The target is the ribbon-helix-helix antitoxin component of a toxin-antitoxin system from Paenibacillaceae.

Target sequence: MSFDDLLKELQGQKSVQEDPDNISLEKLFNESFMRKHSSHSSFGDFVVKGNFQVETHEDIDNIPDELFDRHVSRETDFPDWKSMLEQAKADHAAAMK

Starting antibody Fv, numbered sequentially along each chain: VH: EVQLVESGGGLVKPGGSLRLSCAASGFTFSKDWMHWVRQAPGKGLEWVSSISYNGRYTYYADSVKGRFTISRDNSGNSLFLQMNSLRVEDTAVYYCAREGELIVGGQNTIALDNWGQGTLVTVSS VL: QSVLTQTPSASGTPGQRVTISCSGSRSNIGKQYVYWFQQFPGAAPQLLIYRNNERPSGVPARFSGSKSDTSASLAISGLRSEDEAHYYCAALDRSIKGYVFGGGTKVTVL

Structure prediction before any mutation:
Amino acid sequence: MSFDDLLKELQGQKSVQEDPDNISLEKLFNESFMRKHSSHSSFGDFVVKGNFQVETHEDIDNIPDELFDRHVSRETDFPDWKSMLEQAKADHAAAMK
Amino acid sequence: EVQLVESGGGLVKPGGSLRLSCAASGFTFSKDWMHWVRQAPGKGLEWVSSISYNGRYTYYADSVKGRFTISRDNSGNSLFLQMNSLRVEDTAVYYCAREGELIVGGQNTIALDNWGQGTLVTVSS
Amino acid sequence: QSVLTQTPSASGTPGQRVTISCSGSRSNIGKQYVYWFQQFPGAAPQLLIYRNNERPSGVPARFSGSKSDTSASLAISGLRSEDEAHYYCAALDRSIKGYVFGGGTKVTVL
């Protein structure tokens, strides 16, 4: 986090400019979402079940799609990562209203 | 021993219908994605359709969308392909294939590791 | 038209090395694992290579796979008469949401 980022957060500007495409995995996949769509209480537990090391969206982009998509389909009610991510973004946007 | 046995092929006129079956044994059928792949006489392999392990998600090649329906009965260890509005271009041997899970270096991977013998569908007037 | 572009034929004498190419795109080979299948006349395809370069049990070490960017290659070293067959590359495709295959390569042992 840069000093400029910290300053903007203290002034409240960063929260106003939050954008669904830049939302962290932690915010998107909160406990409510994970319990609704899987048997896991957190995204971390979901990831660990598949023996993946994931903290950022880029980490997932580096996993072959078939590995992560099949993990999603086995552990959640989604067919693939894209569908899971889109639902989480939609839920987050609805909650911001 | 994993076994997949297709049946239900035959000769049918254009516009007709056929229902293919694939009987599975020797593995936990309800844990694996299943696929239909076809091969026209003298031609290559063409993916037709896929179904998730629980039947909730289905996918189709553009050439068969709206005409073919994949389904499964997990209690009866069976995969199905309902083929409607058949065309001469659908003439092929139809294979069912298992997407099995393998573990390599402590991580799951997948492969189309078992195929049935195929069943011939001939669409001709 | 196959989605993946394969060498249509290849040949060699016993003991030689034969290489088959397979070309795809970012929606398939570029982001997914490559598979190879061997098919003898009148028989179903059999898995030969998975995860780009892994061999299932029973596949001899003289079969090897490789992948670079959006292309893949299958090599058969020490060619034998029993290797005469058709060979297909395959991968999952993001856009189609299913498997895509090459057109096949007929390997002839001279």
């Amino acid at each position: 986090m840069s000093f400029d980022d910290l300053l903007k957060e203290l002034q409240g500007q960063k929260s106003v400019q939050e954008d669904p495409d830049n939302i962290s995995l932690e915010k998107l996949f909160n406990e409510s979402f994970m319990r609704k769509h899987s048997s896991h209480s957190s995204f971390g537990d979901f990831v660990v079940k598949g023996n993946f090391q994931v903290e950022t969206h880029e980490d997932i982009d580096n996993i072959p799609d078939e590995l992560f998509d099949r993990h999603v389909s086995r552990e959640t009610d989604f067919p693939d990562w894209k569908s899971m991510l889109e639902q989480a973004k939609a839920d987050h946007a609805a909650a911001m209203k | 021993e994993v076994q997949l046995v297709e049946s239900g092929g035959g000769l049918v006129k254009p516009g007709g219908s056929l229902r293919l079956s694939c009987a599975a044994s020797g593995f936990t059928f309800s844990k694996d994605w299943m696929h239909w792949v076809r091969q026209a006489p003298g031609k290559g392999l063409e993916w037709v359709s896929s179904i998730s392990y629980n039947g909730r998600y289905t996918y189709y090649a553009d050439s068969v969308k709206g005409r073919f329906t994949i389904s499964r009965d997990n209690s009866g260890n069976s995969l199905f392909l309902q083929m409607n509005s058949l065309r001469v271009e659908d003439t092929a041997v139809y294979y069912c294939a298992r997407e099995g899970e393998l573990i390599v270096g402590g991580q799951n991977t997948i492969a189309l590791d078992n195929w049935g013998q195929g069943t011939l569908v001939t669409v001709s007037s | 038209q196959s989605v993946l572009t394969q060498t249509p034929s290849a040949s060699g004498t016993p003991g030689q090395r034969v290489t088959i190419s397979c070309s795809g795109s970012r929606s398939n080979i570029g982001k997914q694992y490559v598979y190879w299948f061997q098919q003898f006349p009148g028989a179903a395809p059999q898995l030969l290579i998975y995860r780009n370069n892994e061999r299932p049990s029973g596949v001899p070490a003289r079969f090897s796979g490789s992948k670079s960017d959006t292309s893949a290659s299958l090599a058969i070293s020490g060619l034998r008469s029993e290797d005469e067959a058709h060979y297909y590359c395959a991968a999952l495709d993001r856009s189609i949401k299913g498997y895509v295959f090459g057109g096949g390569t007929k390997v002839t042992v001279l």

Every structure and every effect on binding described here is a computer prediction, not a measurement.

## Heavy-chain N108Y

What does heavy-chain N108Y do in CDR-H3? It ranks about level with the starting design, which remains the incumbent, the best so far. Asparagine only grazes the target's L67, while tyrosine lies against target R74, a new contact that brings no evident benefit.

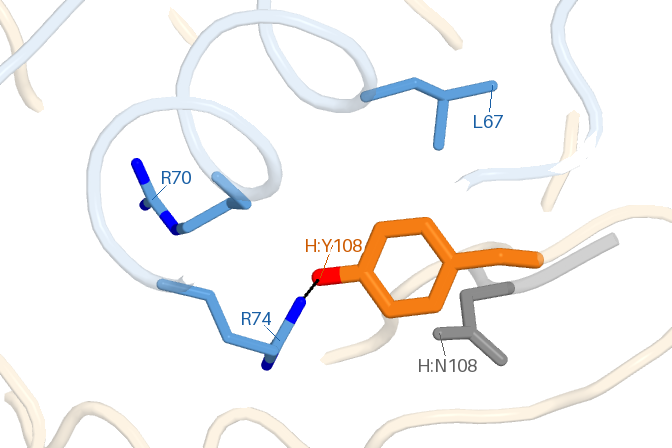
Heavy-chain N108Y with target L67, R70 and R74, showing the old side chain in gray, the new in orange and the target's residues in blue. Here and below, any dashes link polar atoms that lie close in one sampled model; the text follows the consensus of the predictions, so the two can differ.

## Heavy-chain R56A and light-chain Y33D

How does heavy-chain R56A in CDR-H2 fare alongside light-chain Y33D in CDR-L1? The variant ranks worse and is dropped. R56 only brushes target D77, whereas Y33 rests on target P64, E66 and L67. An aspartate beside E66 might be repelled, but the variant has no reliable pose, and neither change can be blamed alone.

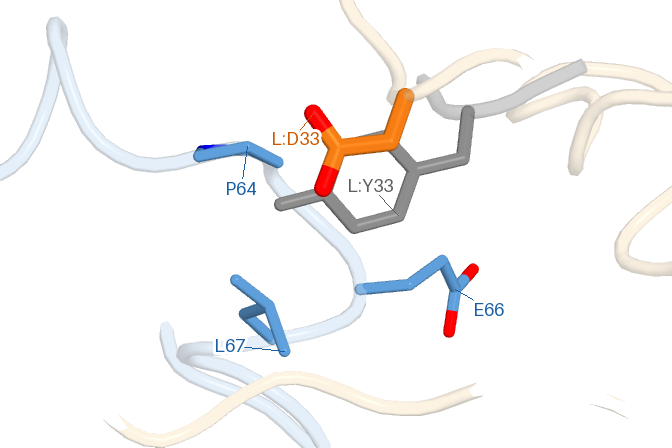
Light-chain Y33D with target P64, E66 and L67.

## Heavy-chain Y57K

Can heavy-chain Y57K stand in CDR-H2? It is predicted to be severely damaging. Tyrosine lies against the target's F78 and P79 and hydrogen-bonds to the backbone of D77; with lysine, no dependable pose emerges. A flexible, charged chain probably covers this nonpolar patch less well than a ring.

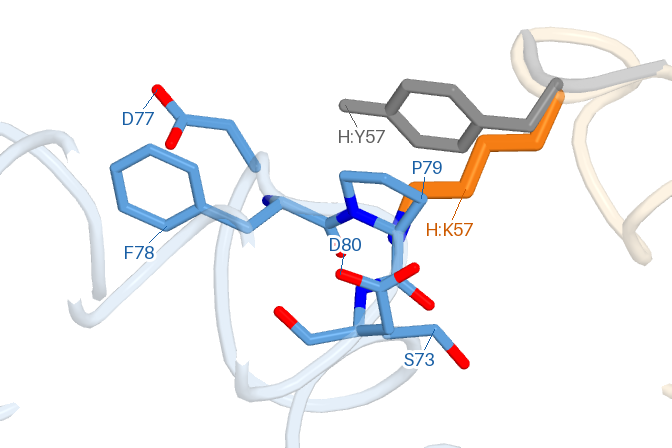
Heavy-chain Y57K laid onto the earlier design's pose, with target S73, D77, F78, P79 and D80.

## Heavy-chain Q107M

What about heavy-chain Q107M in CDR-H3? It is predicted to be tolerated, without displacing the incumbent. Glutamine skims target G50, N51, F52 and L67, and methionine finds no lasting contact, so this side chain seems to contribute little.

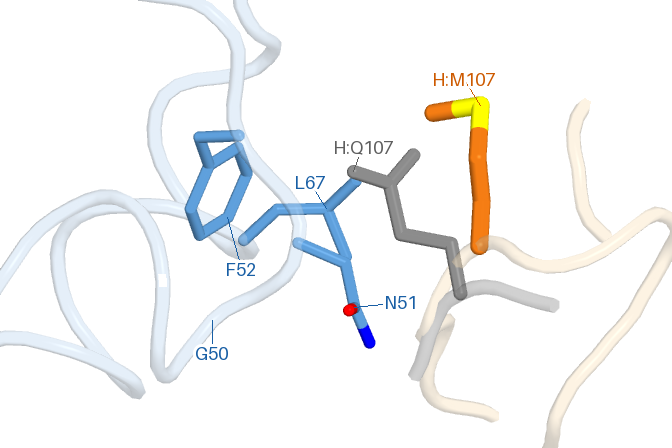
Heavy-chain Q107M with target G50, N51, F52 and L67.

## Light-chain R94Y

Does light-chain R94Y suit CDR-L3? The variant comes out far behind in the prediction. Arginine leans on target D65 and forms a salt bridge with it, while the tyrosine variant cannot be placed with confidence. A bulky ring is plausibly a poor partner for that carboxylate.

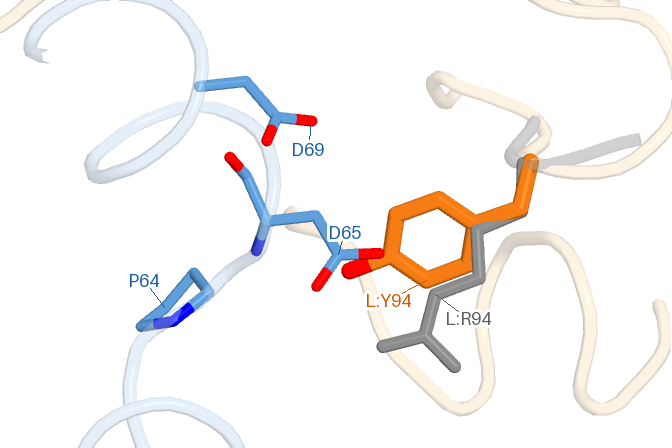
Light-chain R94Y laid onto the earlier design's pose, with target P64, D65 and D69.

## Heavy-chain Y53T

What follows from heavy-chain Y53T in CDR-H2? The ranking hardly moves, and the incumbent stays. Tyrosine hydrogen-bonds to the backbone of target S73 and rests against R74, whereas threonine holds no stable contact. Those interactions appear dispensable.

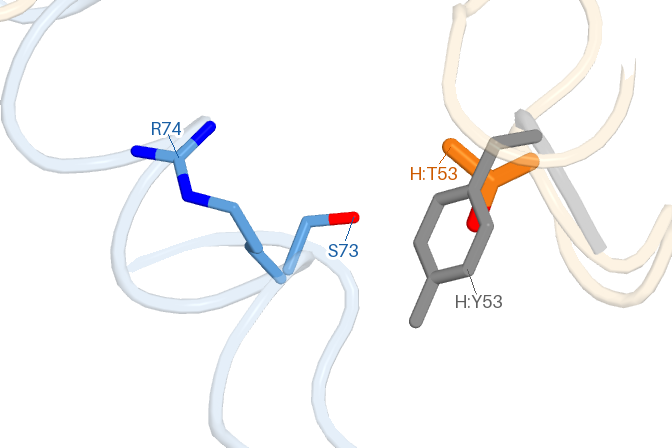
Heavy-chain Y53T with target S73 and R74.

## Light-chain L92N

How does light-chain L92N fare in CDR-L3? It ranks better and becomes the incumbent. Both residues sit against target E66, but an amide may suit that acid better than a hydrocarbon does.

The surroundings shift too, and may share the credit. Light-chain K31 and R94 gain salt bridges to target D61, light-chain Q32 moves its hydrogen bond from the backbone of E66 to that of D65, and light-chain Y33 loses its backbone bond to E66.

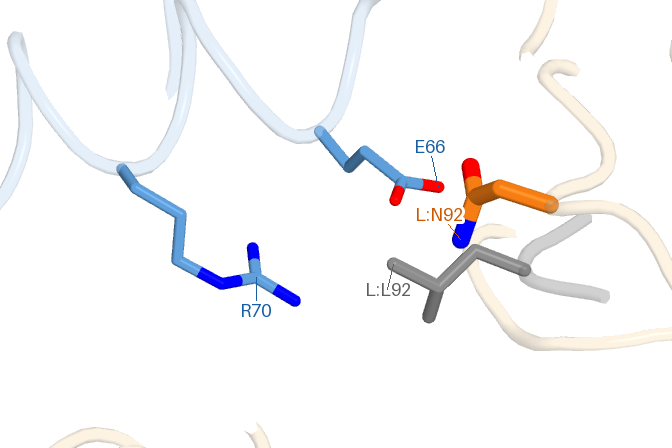
Light-chain L92N with target E66 and R70.

## Heavy-chain Y57F and N108S

What happens when heavy-chain Y57F and N108S come together? The pair ranks about the same and is not kept. Phenylalanine still covers target S73, F78 and P79 but lacks the bond to the D77 backbone. Serine gives up the bond N108 now makes to the target's G50 backbone and merely grazes L67. The ring at 57 seems to matter more than its hydroxyl, though the changes could offset each other.

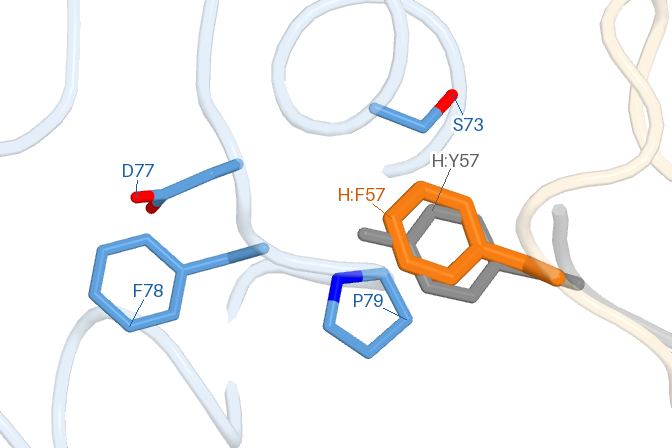
Heavy-chain Y57F with target S73, D77, F78 and P79.

## Heavy-chain E99T

Is there room for heavy-chain E99T in CDR-H3? It ranks far worse. Glutamate forms a salt bridge with target R70, which short, neutral threonine cannot reproduce, and no trustworthy pose remains. That charge pair likely anchors the interface.

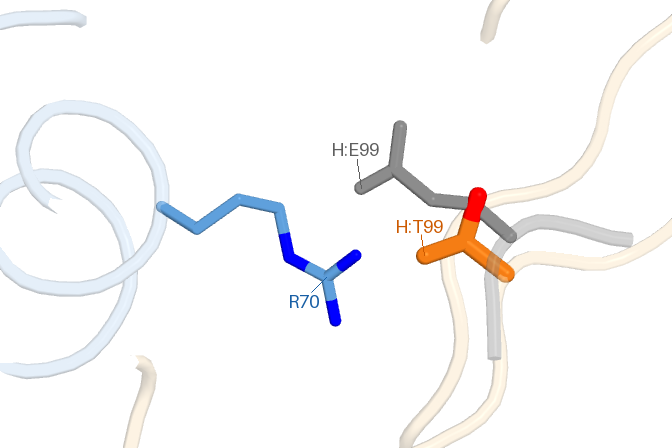
Heavy-chain E99T with target R70.

## Heavy-chain E99R

And heavy-chain E99R? It comes out behind in the prediction. The salt bridge to target R70 disappears, and heavy-chain W33 loses its hold on R70 too. The arginine settles against target E66, as does light-chain Y99, which adds a hydrogen bond. These gains apparently cannot replace an acid facing R70.

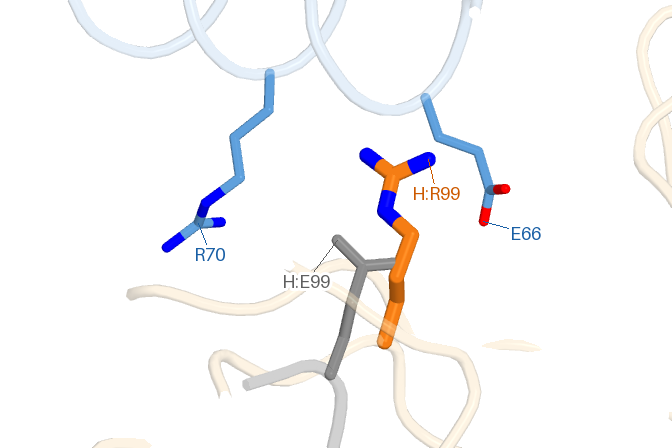
Heavy-chain E99R with target E66 and R70.

## Heavy-chain Y57R

Where does heavy-chain Y57R land? It ranks worse than the incumbent. Arginine still meets target P79 and bonds to the F78 backbone, but gives up tyrosine's packing against S73 and F78 and its bond to D77. The light-chain salt bridges to target D61 also vanish. As with lysine, the missing ring is a likely cause.

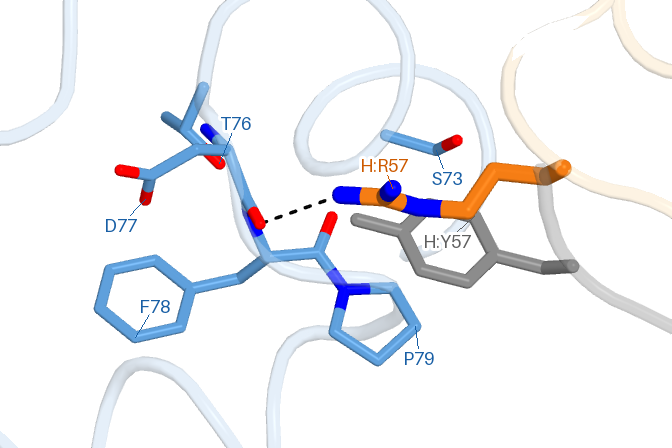
Heavy-chain Y57R with target S73, T76, D77, F78 and P79.

## Light-chain Q32N

What does light-chain Q32N do in CDR-L1? It is predicted to be advantageous and is carried forward. The shorter amide keeps the bond to the target's D65 backbone, loses the one to its side chain, and now lies against E66 as well as D65. Light-chain Y35 and R94 lose packing against E66 and D65, respectively. These mixed shifts do not clearly explain the gain.

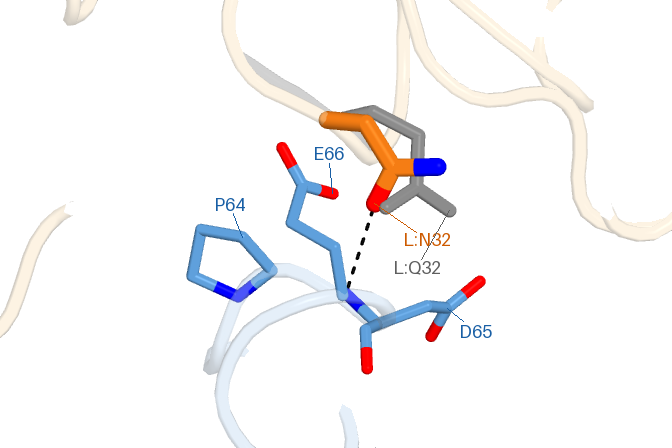
Light-chain Q32N with target P64, D65 and E66.

## Light-chain Y33L

How does the prediction treat light-chain Y33L? The variant comes out ahead and takes over as incumbent. Tyrosine by now rests only on target P64 and L67; leucine keeps those contacts, adds E66 and restores the backbone bond to it. A compact nonpolar group may let the loop sit closer. The salt bridges to target D61 are lost, so they appear optional.

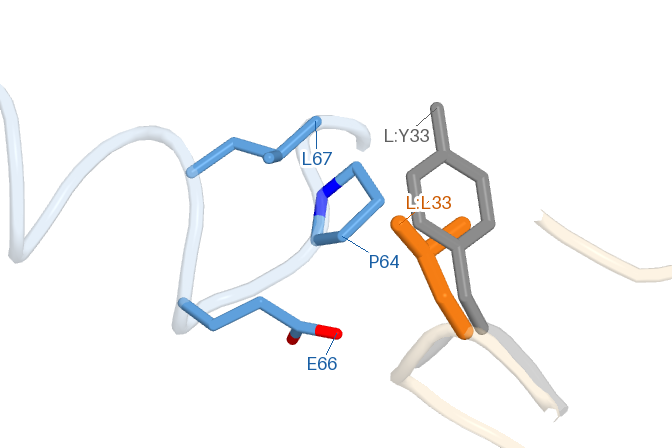
Light-chain Y33L with target P64, E66 and L67.

## Heavy-chain K31N and light-chain R94N

What comes of heavy-chain K31N in CDR-H1 with light-chain R94N? Together they rank better, and both are kept. Heavy-chain 31 retains its backbone bond to target R74, while light-chain 94 trades its salt bridge with target D65 for a hydrogen bond, suggesting that a small polar partner suffices.

Elsewhere, heavy-chain Y53 and Y57 gain bonds to the target backbone at R74 and F78, respectively. Light-chain K31 bonds backbone to backbone with D65, and light-chain N32 stops packing against it. Neither change can be credited alone.

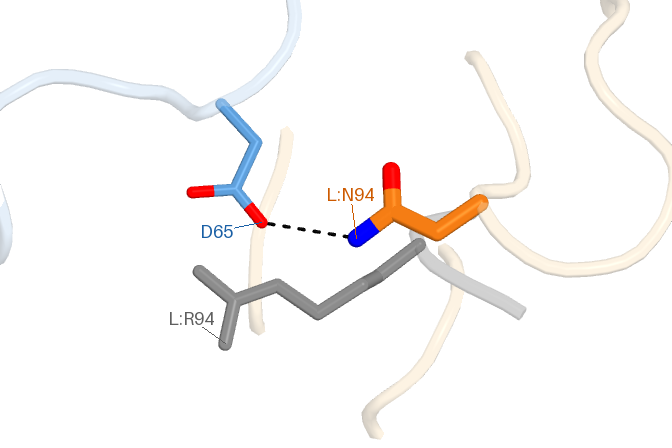
Light-chain R94N with target D65.

## Heavy-chain Y53N

Does heavy-chain Y53N make a difference? It ranks about the same, so tyrosine stays. The ring lies against target R74 and its hydroxyl bonds to that residue's backbone, while asparagine scarcely reaches it. Again, these contacts seem expendable.

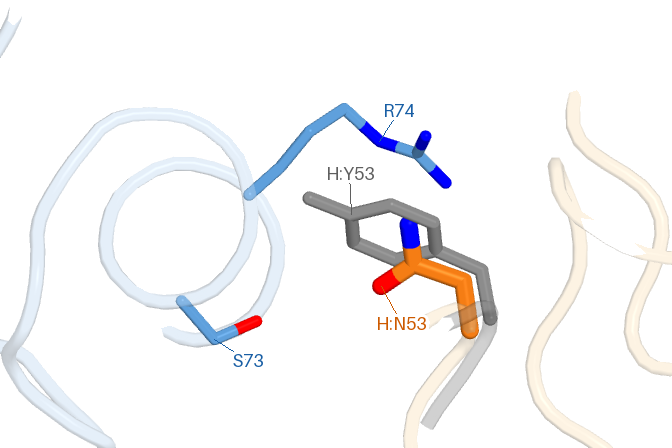
Heavy-chain Y53N with target S73 and R74.

## Heavy-chain N31F and light-chain Y35N

How about heavy-chain N31F with light-chain Y35N in CDR-L1? The pair is predicted to be tolerated but is not adopted. Phenylalanine preserves the bond to target R74, understandably, since it comes from the binder's backbone. Asparagine at 35 loses tyrosine's hydrogen bond and packing with target E66, perhaps cheaply because other residues still surround that acid.

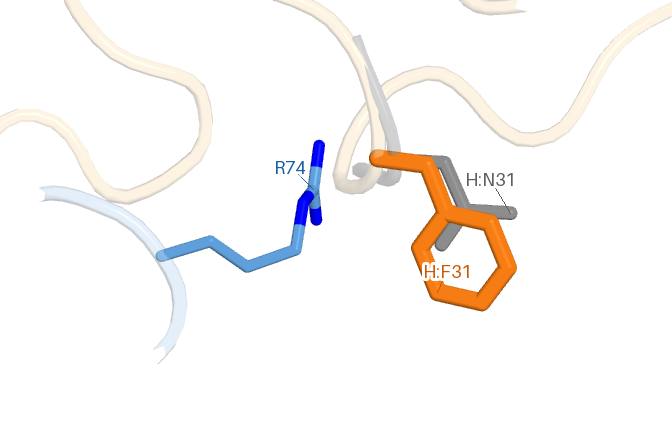
Heavy-chain N31F with target R74.

## Heavy-chain Y53I

What does heavy-chain Y53I bring? It comes out level in the prediction, leaving the incumbent in place. Isoleucine keeps the packing against target R74 without the hydrogen bond, consistent with a permissive position.

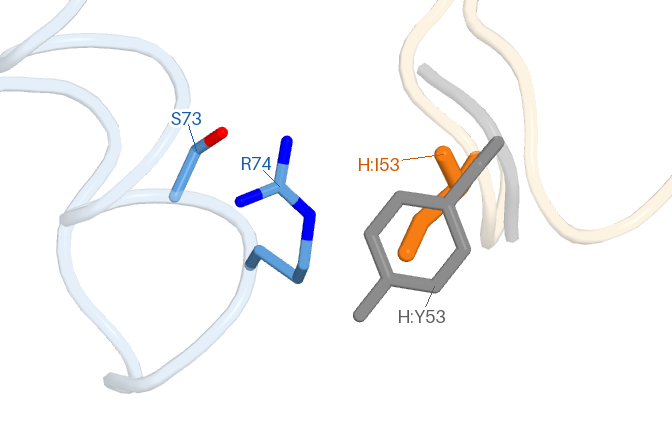
Heavy-chain Y53I with target S73 and R74.

## Light-chain N32Q

What if light-chain N32Q restores the original glutamine? It ranks about the same, and asparagine stays. Either amide now rests on target E66 and bonds to its backbone. Glutamine also reaches D65, but light-chain K31 loses its packing there and heavy-chain Y53 its bond to target R74. Asparagine's earlier advantage seems to depend on its neighbors.

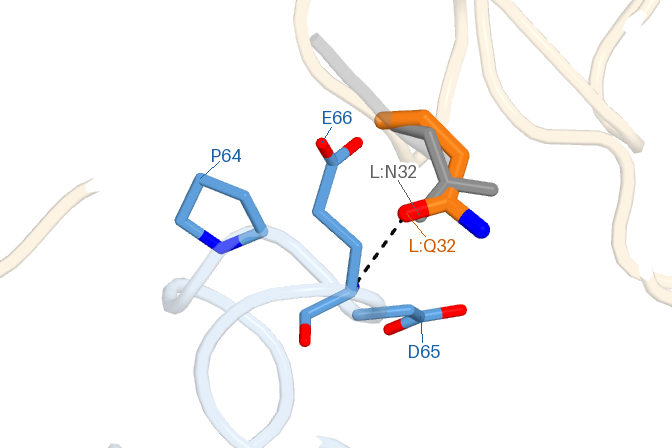
Light-chain N32Q with target P64, D65 and E66.

## What the predictions favor

The best design carries heavy-chain K31N and light-chain Q32N, Y33L, L92N and R94N. It ranks far better than the start, with a confidently modelled interface.

Final sequence: VH: EVQLVESGGGLVKPGGSLRLSCAASGFTFSNDWMHWVRQAPGKGLEWVSSISYNGRYTYYADSVKGRFTISRDNSGNSLFLQMNSLRVEDTAVYYCAREGELIVGGQNTIALDNWGQGTLVTVSS VL: QSVLTQTPSASGTPGQRVTISCSGSRSNIGKNLVYWFQQFPGAAPQLLIYRNNERPSGVPARFSGSKSDTSASLAISGLRSEDEAHYYCAANDNSIKGYVFGGGTKVTVL

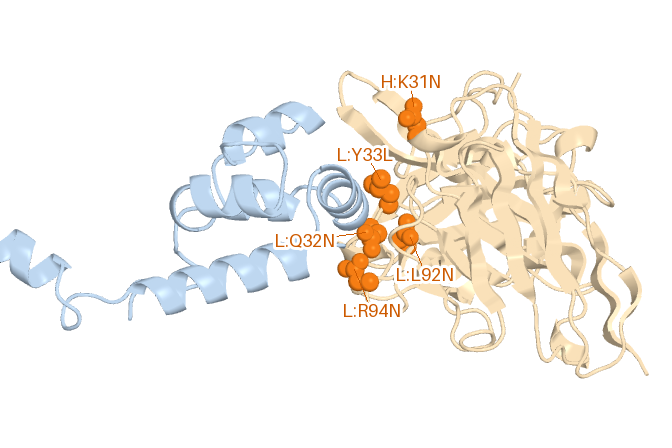
The final complex, with the target pale blue, the binder pale orange and side chains that differ from the start as orange spheres.

On the heavy chain, the predictions favor glutamate at 99, paired with target R70, and an aromatic ring at 57 over target F78 and P79. W33 against R70 and E101's salt bridge to R74 persist, though neither is varied. Positions 53, 107 and 108 look permissive, and 31 binds through its backbone.

On the light chain, they favor small amides at 92 and 94, which hydrogen-bond to target E66 and D65 in the final model. Either amide serves at 32, and leucine at 33 suits the patch around target P64 and L67.

They argue against threonine or arginine at heavy-chain 99, a positive charge in place of the ring at heavy-chain 57, tyrosine at light-chain 94 and, less certainly, aspartate at light-chain 33.